Designing a minibinder for a DksA/TraR zinc finger protein

How does a small helical protein grip a surface where leucine, alanine and phenylalanine lie among glutamate, arginine and lysine? Covering nonpolar groups releases water, but burying a charge is costly unless it finds a partner. The target that poses this problem is a zinc finger DksA/TraR C4-type domain-containing protein from Acidimicrobiia.

Target sequence: MSALTVAKHRSNLEKLRAETEEGITALEVSYDELDPEEVASDVGAGEDEGGSEGDLTRFERDRIRARIGEERAFLELIDAAMERTKTKKWKNCTRCGEPIGDARLEALPATDLCVTCKANRGAW

Starting binder, 93 residues: SELRRRFERVLERVLARVPNDPIARAFLKLAFKFFEKEIEKAKGSGKSKEELKEEAKARFARDMLDPEEQPHPRYRRFMRLANILADKLIELL

Modelled complex:
Amino acid sequence: MSALTVAKHRSNLEKLRAETEEGITALEVSYDELDPEEVASDVGAGEDEGGSEGDLTRFERDRIRARIGEERAFLELIDAAMERTKTKKWKNCTRCGEPIGDARLEALPATDLCVTCKANRGAW
Amino acid sequence: SELRRRFERVLERVLARVPNDPIARAFLKLAFKFFEKEIEKAKGSGKSKEELKEEAKARFARDMLDPEEQPHPRYRRFMRLANILADKLIELL
């Protein structure tokens, strides 16, 4: 099994970044398609009050907005990992300095923690 | 050995669900090695297959992902595939 090179690691991070950005774009389109004015107009022909259609639209838009926030936070982790590749320590745990492990970095390119520090995160 | 060959065939069937995703394939290969170790550690323990499945999956999830690393939908899919892998490996015992 070949050692993980910085070039392969950057390539993996770029793929992860591109897919995350594509996901954000798709969520933004879905958010924009749930225009509360347009949906309320479609429902306004009935007496279905209590705002159940409007409330459902607002709920779905809020859910999508939360998802976008989560994806943007992940994008920040990816970008931080890209910055670490500019150093000699890109394979090393930022908490304890030990190697993260090639297999772990290939599976989780944005991680900055070895398994031990990840598992003990709440204790420190 | 024959058990190891059956394990490898299970891994290949799960990998076939992600043929063009090198990160997913790396994730599942790491999961395979993790579950092999958990199975080996459990020899002689007296644990049932159901106990092994639940413990191994929970420990893998704890060690591999946390909420900050899971928001992307592809990692949720990776975990689902890893859980299938665990179930199928342990059923072979």

None of these binders was made or tested; all structures and binding effects are computed. Every mutation is in the binder, and each round starts from the best design so far.

Round 1. Do A26M, K33A and R62W together do anything to binding? Result: yes, they are predicted to weaken it greatly. Binder Ala26, in helix 2, rests against target Glu106 and Ala107. Binder Arg62, in helix 3, has a backbone hydrogen bond to target Lys118, while binder Lys33 has no steady contact. The variant has no reliable bound structure. Methionine may be too long for the alanine's space, but its effect is not isolated.

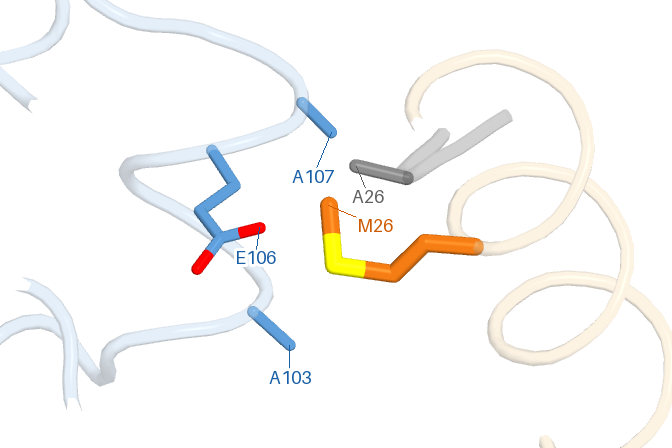
A26M beside target Ala103, Glu106 and Ala107, with the old side chain gray, the new one orange and target residues blue. Each close-up shows one of several predicted models, with close polar atoms joined by dashes; some don't hold up in repeat predictions, and the text doesn't count them.

Round 2. Is A26V with D63P a favorable change? Result: no, it is predicted to be very unfavorable. Valine adds a branch where alanine met target Glu106 and Ala107. Binder Asp63 only grazes the target, but proline there could distort helix 3. Either might explain why the variant cannot be placed with confidence.

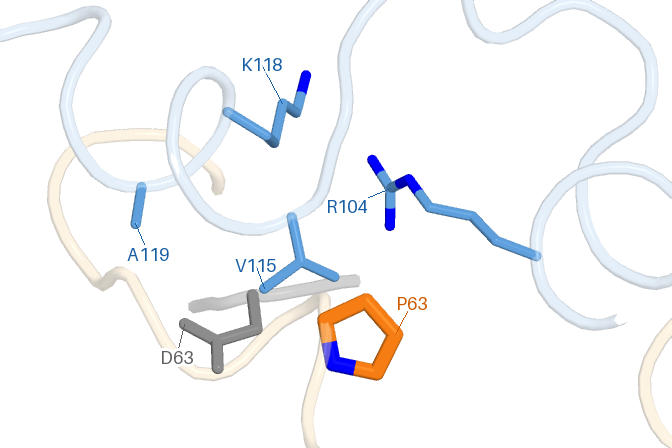
D63P near target Arg104, Val115, Lys118 and Ala119.

Round 3. What happens to binding with A26E and F27W? Result: predicted binding falls sharply. Binder Phe27, in helix 2, lies against target Ala107 and Leu108, where tryptophan would need more room. Glutamate at binder position 26 would bring a negative charge toward target Glu106. Crowding and repulsion are plausible, though no dependable complex emerges to confirm them.

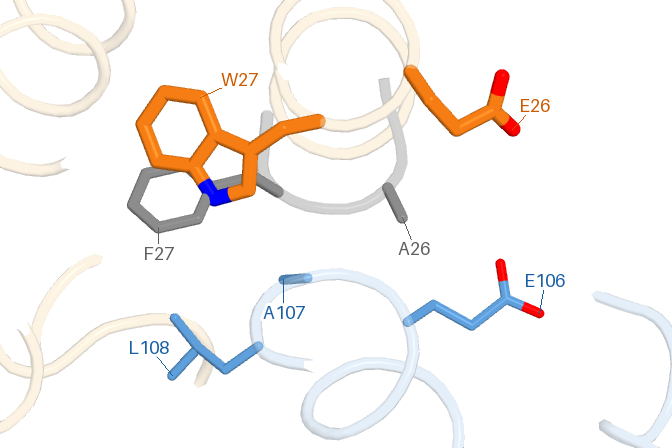
F27W and A26E with target Glu106, Ala107 and Leu108.

Round 4. How does the variant with A26H and D63Q rank against the best design so far? Result: far below it in predicted binding, with no settled placement. Glutamine suits a helix and replaces a marginal contact, so suspicion falls on the histidine ring beside target Glu106 and Ala107. Four larger replacements for binder Ala26 have now fared badly, suggesting a tight fit, although none was tried alone.

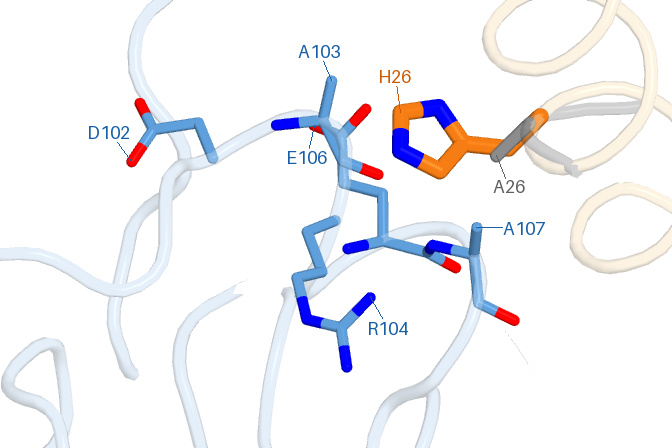
A26H, superimposed on the earlier design's pose, with target Asp102, Ala103, Arg104, Glu106 and Ala107.

Round 5. Do P22K and L30K affect binding at all? Result: yes, computed binding is much weaker. In binder helix 2, Pro22 brushes target Lys15, and binder Leu30 brushes target Ala103, Arg104 and Ala107. Both new lysines would sit near positive target groups and might be repelled, but their actual positions are uncertain.

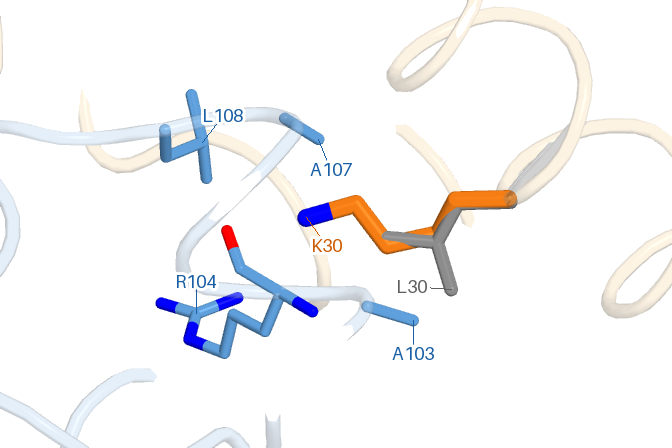
L30K, superimposed on the earlier design's pose, with target Ala103, Arg104, Ala107 and Leu108.

Round 6. Would I23V with R76Y be favorable? Result: no, the prediction is strongly unfavorable. Binder Ile23, in helix 2, contacts target Asn12, Leu16 and Pro109, and valine offers one carbon less. Replacing binder Arg76, in helix 5, removes a positive charge near target Arg67, which might be expected to help. Lost packing may outweigh that relief, but there is no trustworthy structure to check.

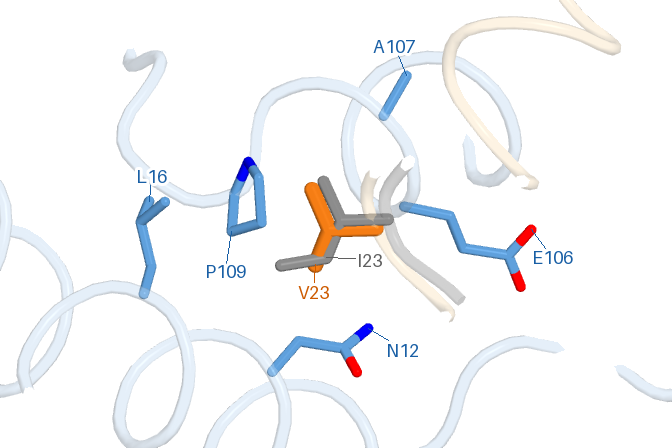
I23V among target Asn12, Leu16, Glu106, Ala107 and Pro109.

Round 7. Suppose F27I and Y75F are introduced: what happens to binding? Result: it is predicted to drop steeply. Isoleucine removes the flat ring that covered target Ala107 and Leu108. Binder Tyr75, in helix 5, touches target Phe74 and Leu108 and hydrogen-bonds to the backbone of target Ala107, a bond phenylalanine cannot make. Both mutations alter the same patch, and without a reliable complex neither can be singled out.

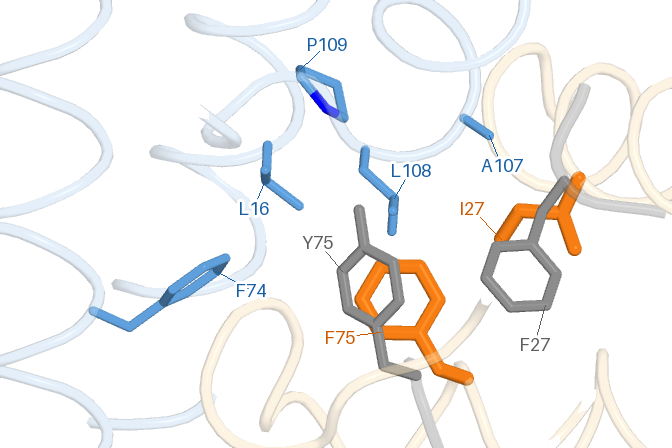
Y75F and F27I with target Leu16, Phe74, Ala107, Leu108 and Pro109.

Round 8. Where does R62N with R74E rank against the best design so far? Result: far lower in modelled binding, with no clear bound arrangement. Binder Arg74, in helix 5, leans on target Leu16 and forms a salt bridge with target Glu19. Glutamate would set two negative charges together, a likely penalty. Binder Arg62 has a backbone hydrogen bond, which asparagine could in principle keep.

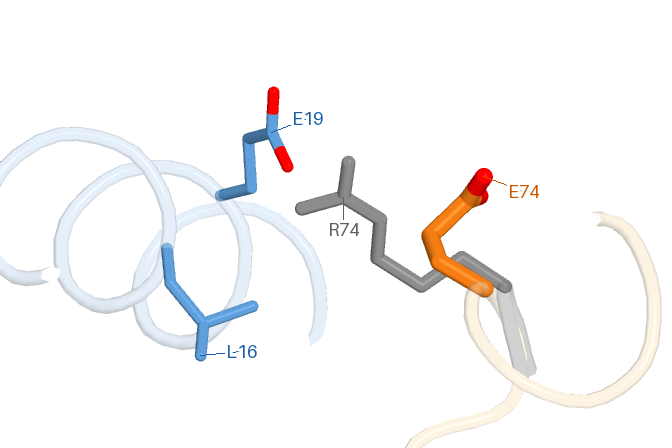
R74E beside target Leu16 and Glu19.

Round 9. Do F27L and K33E make any difference? Result: yes, predicted binding weakens greatly, and the binder's placement becomes uncertain. Leucine is nonpolar but may not cover target Ala107 and Leu108 as the ring did. Binder Lys33, in helix 2, has no lasting target contact, although reversing its charge could act indirectly. All three replacements for binder Phe27 have accompanied large losses, suggesting that its shape matters.

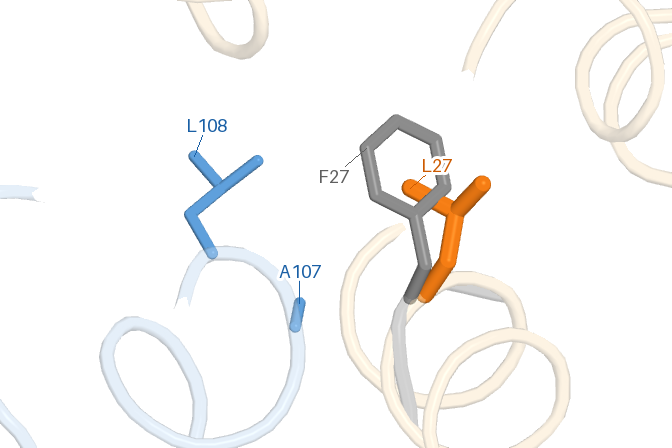
F27L beside target Ala107 and Leu108.

Round 10. Is D66S with Y75F favorable for binding? Result: no, it is predicted to be unfavorable. Binder Asp66, in a loop, contacts target Lys118 and forms a salt bridge with target Arg121; serine hardly reaches either. Binder Phe75 loses the tyrosine's hydrogen bond but keeps target Phe74 and Leu108 and adds Leu16. Binder Arg76 also no longer sits close to target Arg67. The lost polar bonds may outweigh these gains, and the starting design remains the best so far.

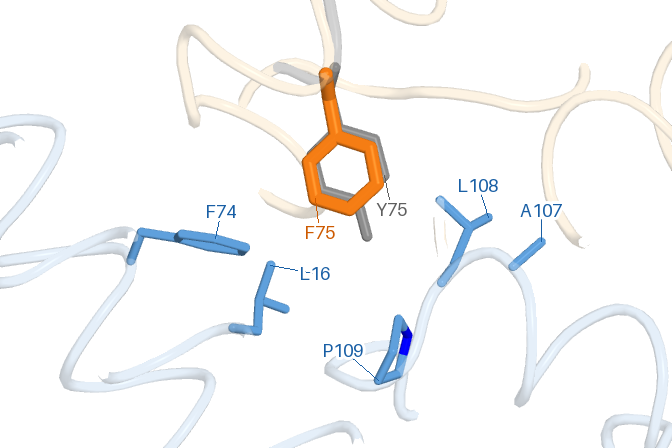
Y75F with target Leu16, Phe74, Ala107, Leu108 and Pro109.

Round 11. What becomes of binding with M64H and E68L? Result: predicted binding increases, and both mutations are carried forward. In binder helix 3, Met64 touched target Leu108; histidine instead meets target Val115 and makes two hydrogen bonds to target Arg104, one involving backbone. In binder helix 4, Leu68 trades the glutamate's salt bridge with target Arg121 for packing against target Ala73 and Leu77, a nonpolar surface suited to leucine. Elsewhere, binder Leu30 settles on target Ala107, binder Glu69 meets target Phe74, and binder Pro71 gains a backbone hydrogen bond to target Arg67. The benefit probably reflects this broader fit and belongs to the pair.

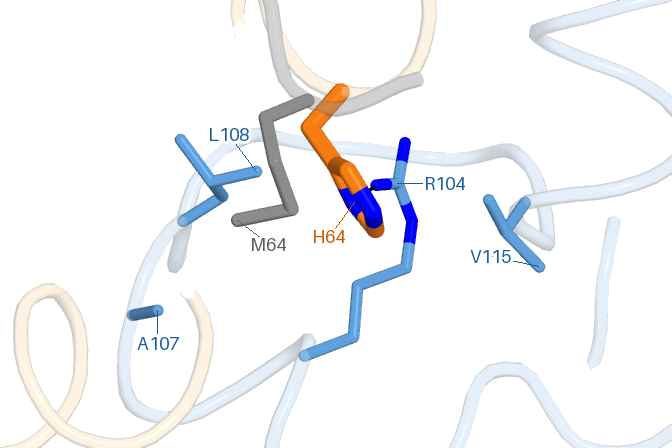
M64H with target Arg104, Ala107, Leu108 and Val115.

Round 12. How should P71A with Y75F be ranked against the best design so far? Result: above it in predicted binding, so both are kept. In binder helix 4, Ala71 retains the backbone bond to target Arg67 but gives up proline's contact with target Glu70. Binder Phe75 loses the bond to target Ala107 and packs against target Leu16 and Phe74 as well as Leu108, a nonpolar cluster that suits a plain ring. Binder Asp63 and Leu68 gain contacts with target Ala119 and Glu70, respectively. Since Y75F also appeared in two losing variants, its value seems to depend on context, or its companions decided those outcomes.

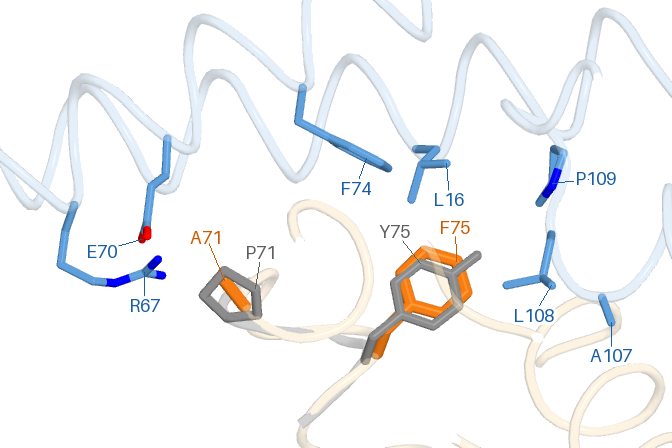
Y75F and P71A with target Leu16, Arg67, Glu70, Phe74, Ala107, Leu108 and Pro109.

Round 13. Do P22H, L68Y and F75V change binding? Result: yes, they are predicted to weaken it greatly. Binder Val75 holds none of the ring's contacts with target Leu16, Phe74 and Leu108, presumably because it is too short. Binder Tyr68 keeps target Glu70, Ala73 and Phe74 but loses Leu77, while binder position 22 stays peripheral. Binder His64 also loses its bonds to target Arg104. A new salt bridge from binder Asp66 to target Lys118 apparently cannot compensate.

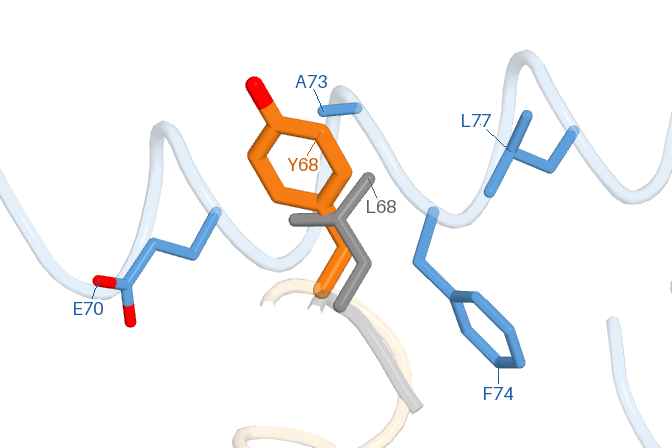
L68Y with target Glu70, Ala73, Phe74 and Leu77.

Round 14. Is P19A with R62H a favorable change? Result: it is predicted to be about neutral, and neither mutation is kept. Binder position 19, in a loop, has no steady target contact with either residue. Binder His62 preserves the backbone hydrogen bond to target Lys118, suggesting that this contact does not need arginine and that the accompanying mutations may explain rounds 1 and 8.

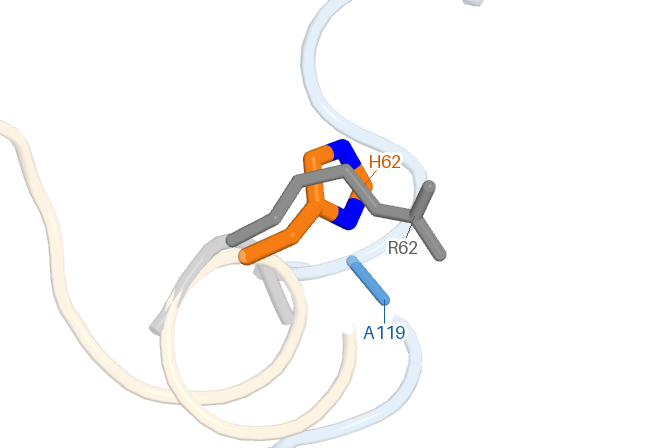
R62H near target Ala119.

Round 15. If E36V, R74V and I84E go in together, what happens to binding? Result: computed binding increases, and all three are carried forward. Binder Val74 gives up the salt bridge to target Glu19 but still packs against it and also meets target Leu16. Unlike the glutamate of round 8, valine brings no repelling charge. Binder positions 36, in helix 2, and 84, in helix 5, make no steady target contact before or after, and binder His64 keeps only its backbone bond to target Arg104. The contacts do not fully explain the gain.

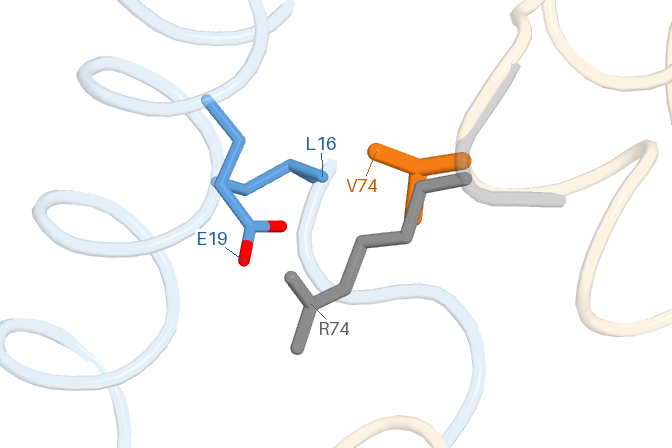
R74V beside target Leu16 and Glu19.

Round 16. Where does L30T with L68Y stand against the best design so far? Result: far below it in predicted binding. Binder Leu30 rested on target Ala107, which the smaller, polar threonine only skims. Binder Tyr68 keeps target Glu70, Ala73 and Leu77 but this time loses Phe74, and binder Leu65 parts from target Leu108. In both variants containing it, Tyr68 misses part of the surface that leucine covers, hinting at a poorer fit.

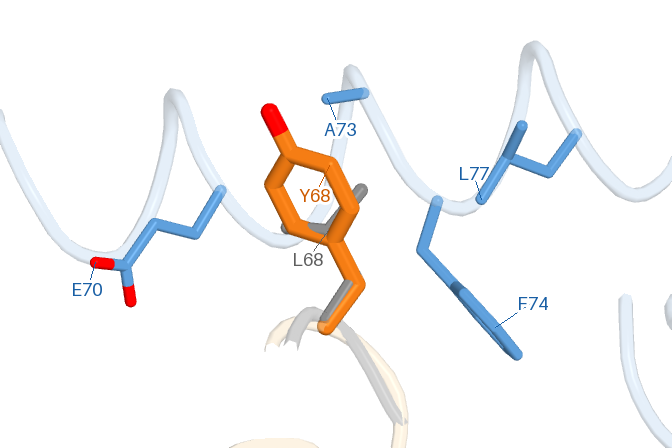
L68Y beside target Glu70, Ala73, Phe74 and Leu77.

The best design overall comes from round 15 and carries E36V, M64H, E68L, P71A, R74V, Y75F and I84E. It is predicted to bind far better than the start, with a confidently modelled interface.

Final sequence: SELRRRFERVLERVLARVPNDPIARAFLKLAFKFFVKEIEKAKGSGKSKEELKEEAKARFARDHLDPLEQAHPVFRRFMRLANELADKLIELL

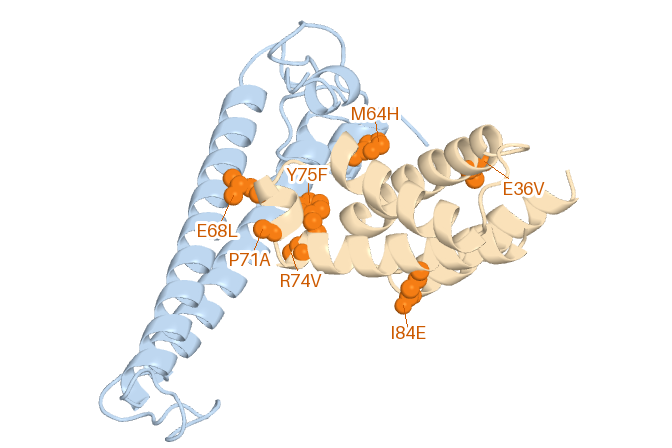
The whole final complex, with the target pale blue, the binder pale orange and side chains that differ from the start as orange spheres.

What does this target want from a binder? The predictions favor closely fitted nonpolar side chains. Along target residues 106 to 109, they favor binder Ile23, a small Ala26, an aromatic Phe27 and Leu30. They favor leucine at binder position 68 against target Ala73, Phe74 and Leu77, and phenylalanine at binder position 75 among target Leu16, Phe74 and Leu108, with an uncharged valine beside it at binder position 74.

Hydrogen bonds complete the favored interface: binder His64 to target Arg104, binder His72 to target Thr20 and Glu71, and backbone bonds from binder positions 62 and 65 to target Lys118. The starting salt bridges appear dispensable when packing improves.

On the binder, the predictions argue against enlarging Ala26, reshaping Phe27, shortening Ile23, making position 30 polar, or placing tyrosine at 68, glutamate at 74 or valine at 75. Because every round combined mutations, each preference for a single position remains an inference.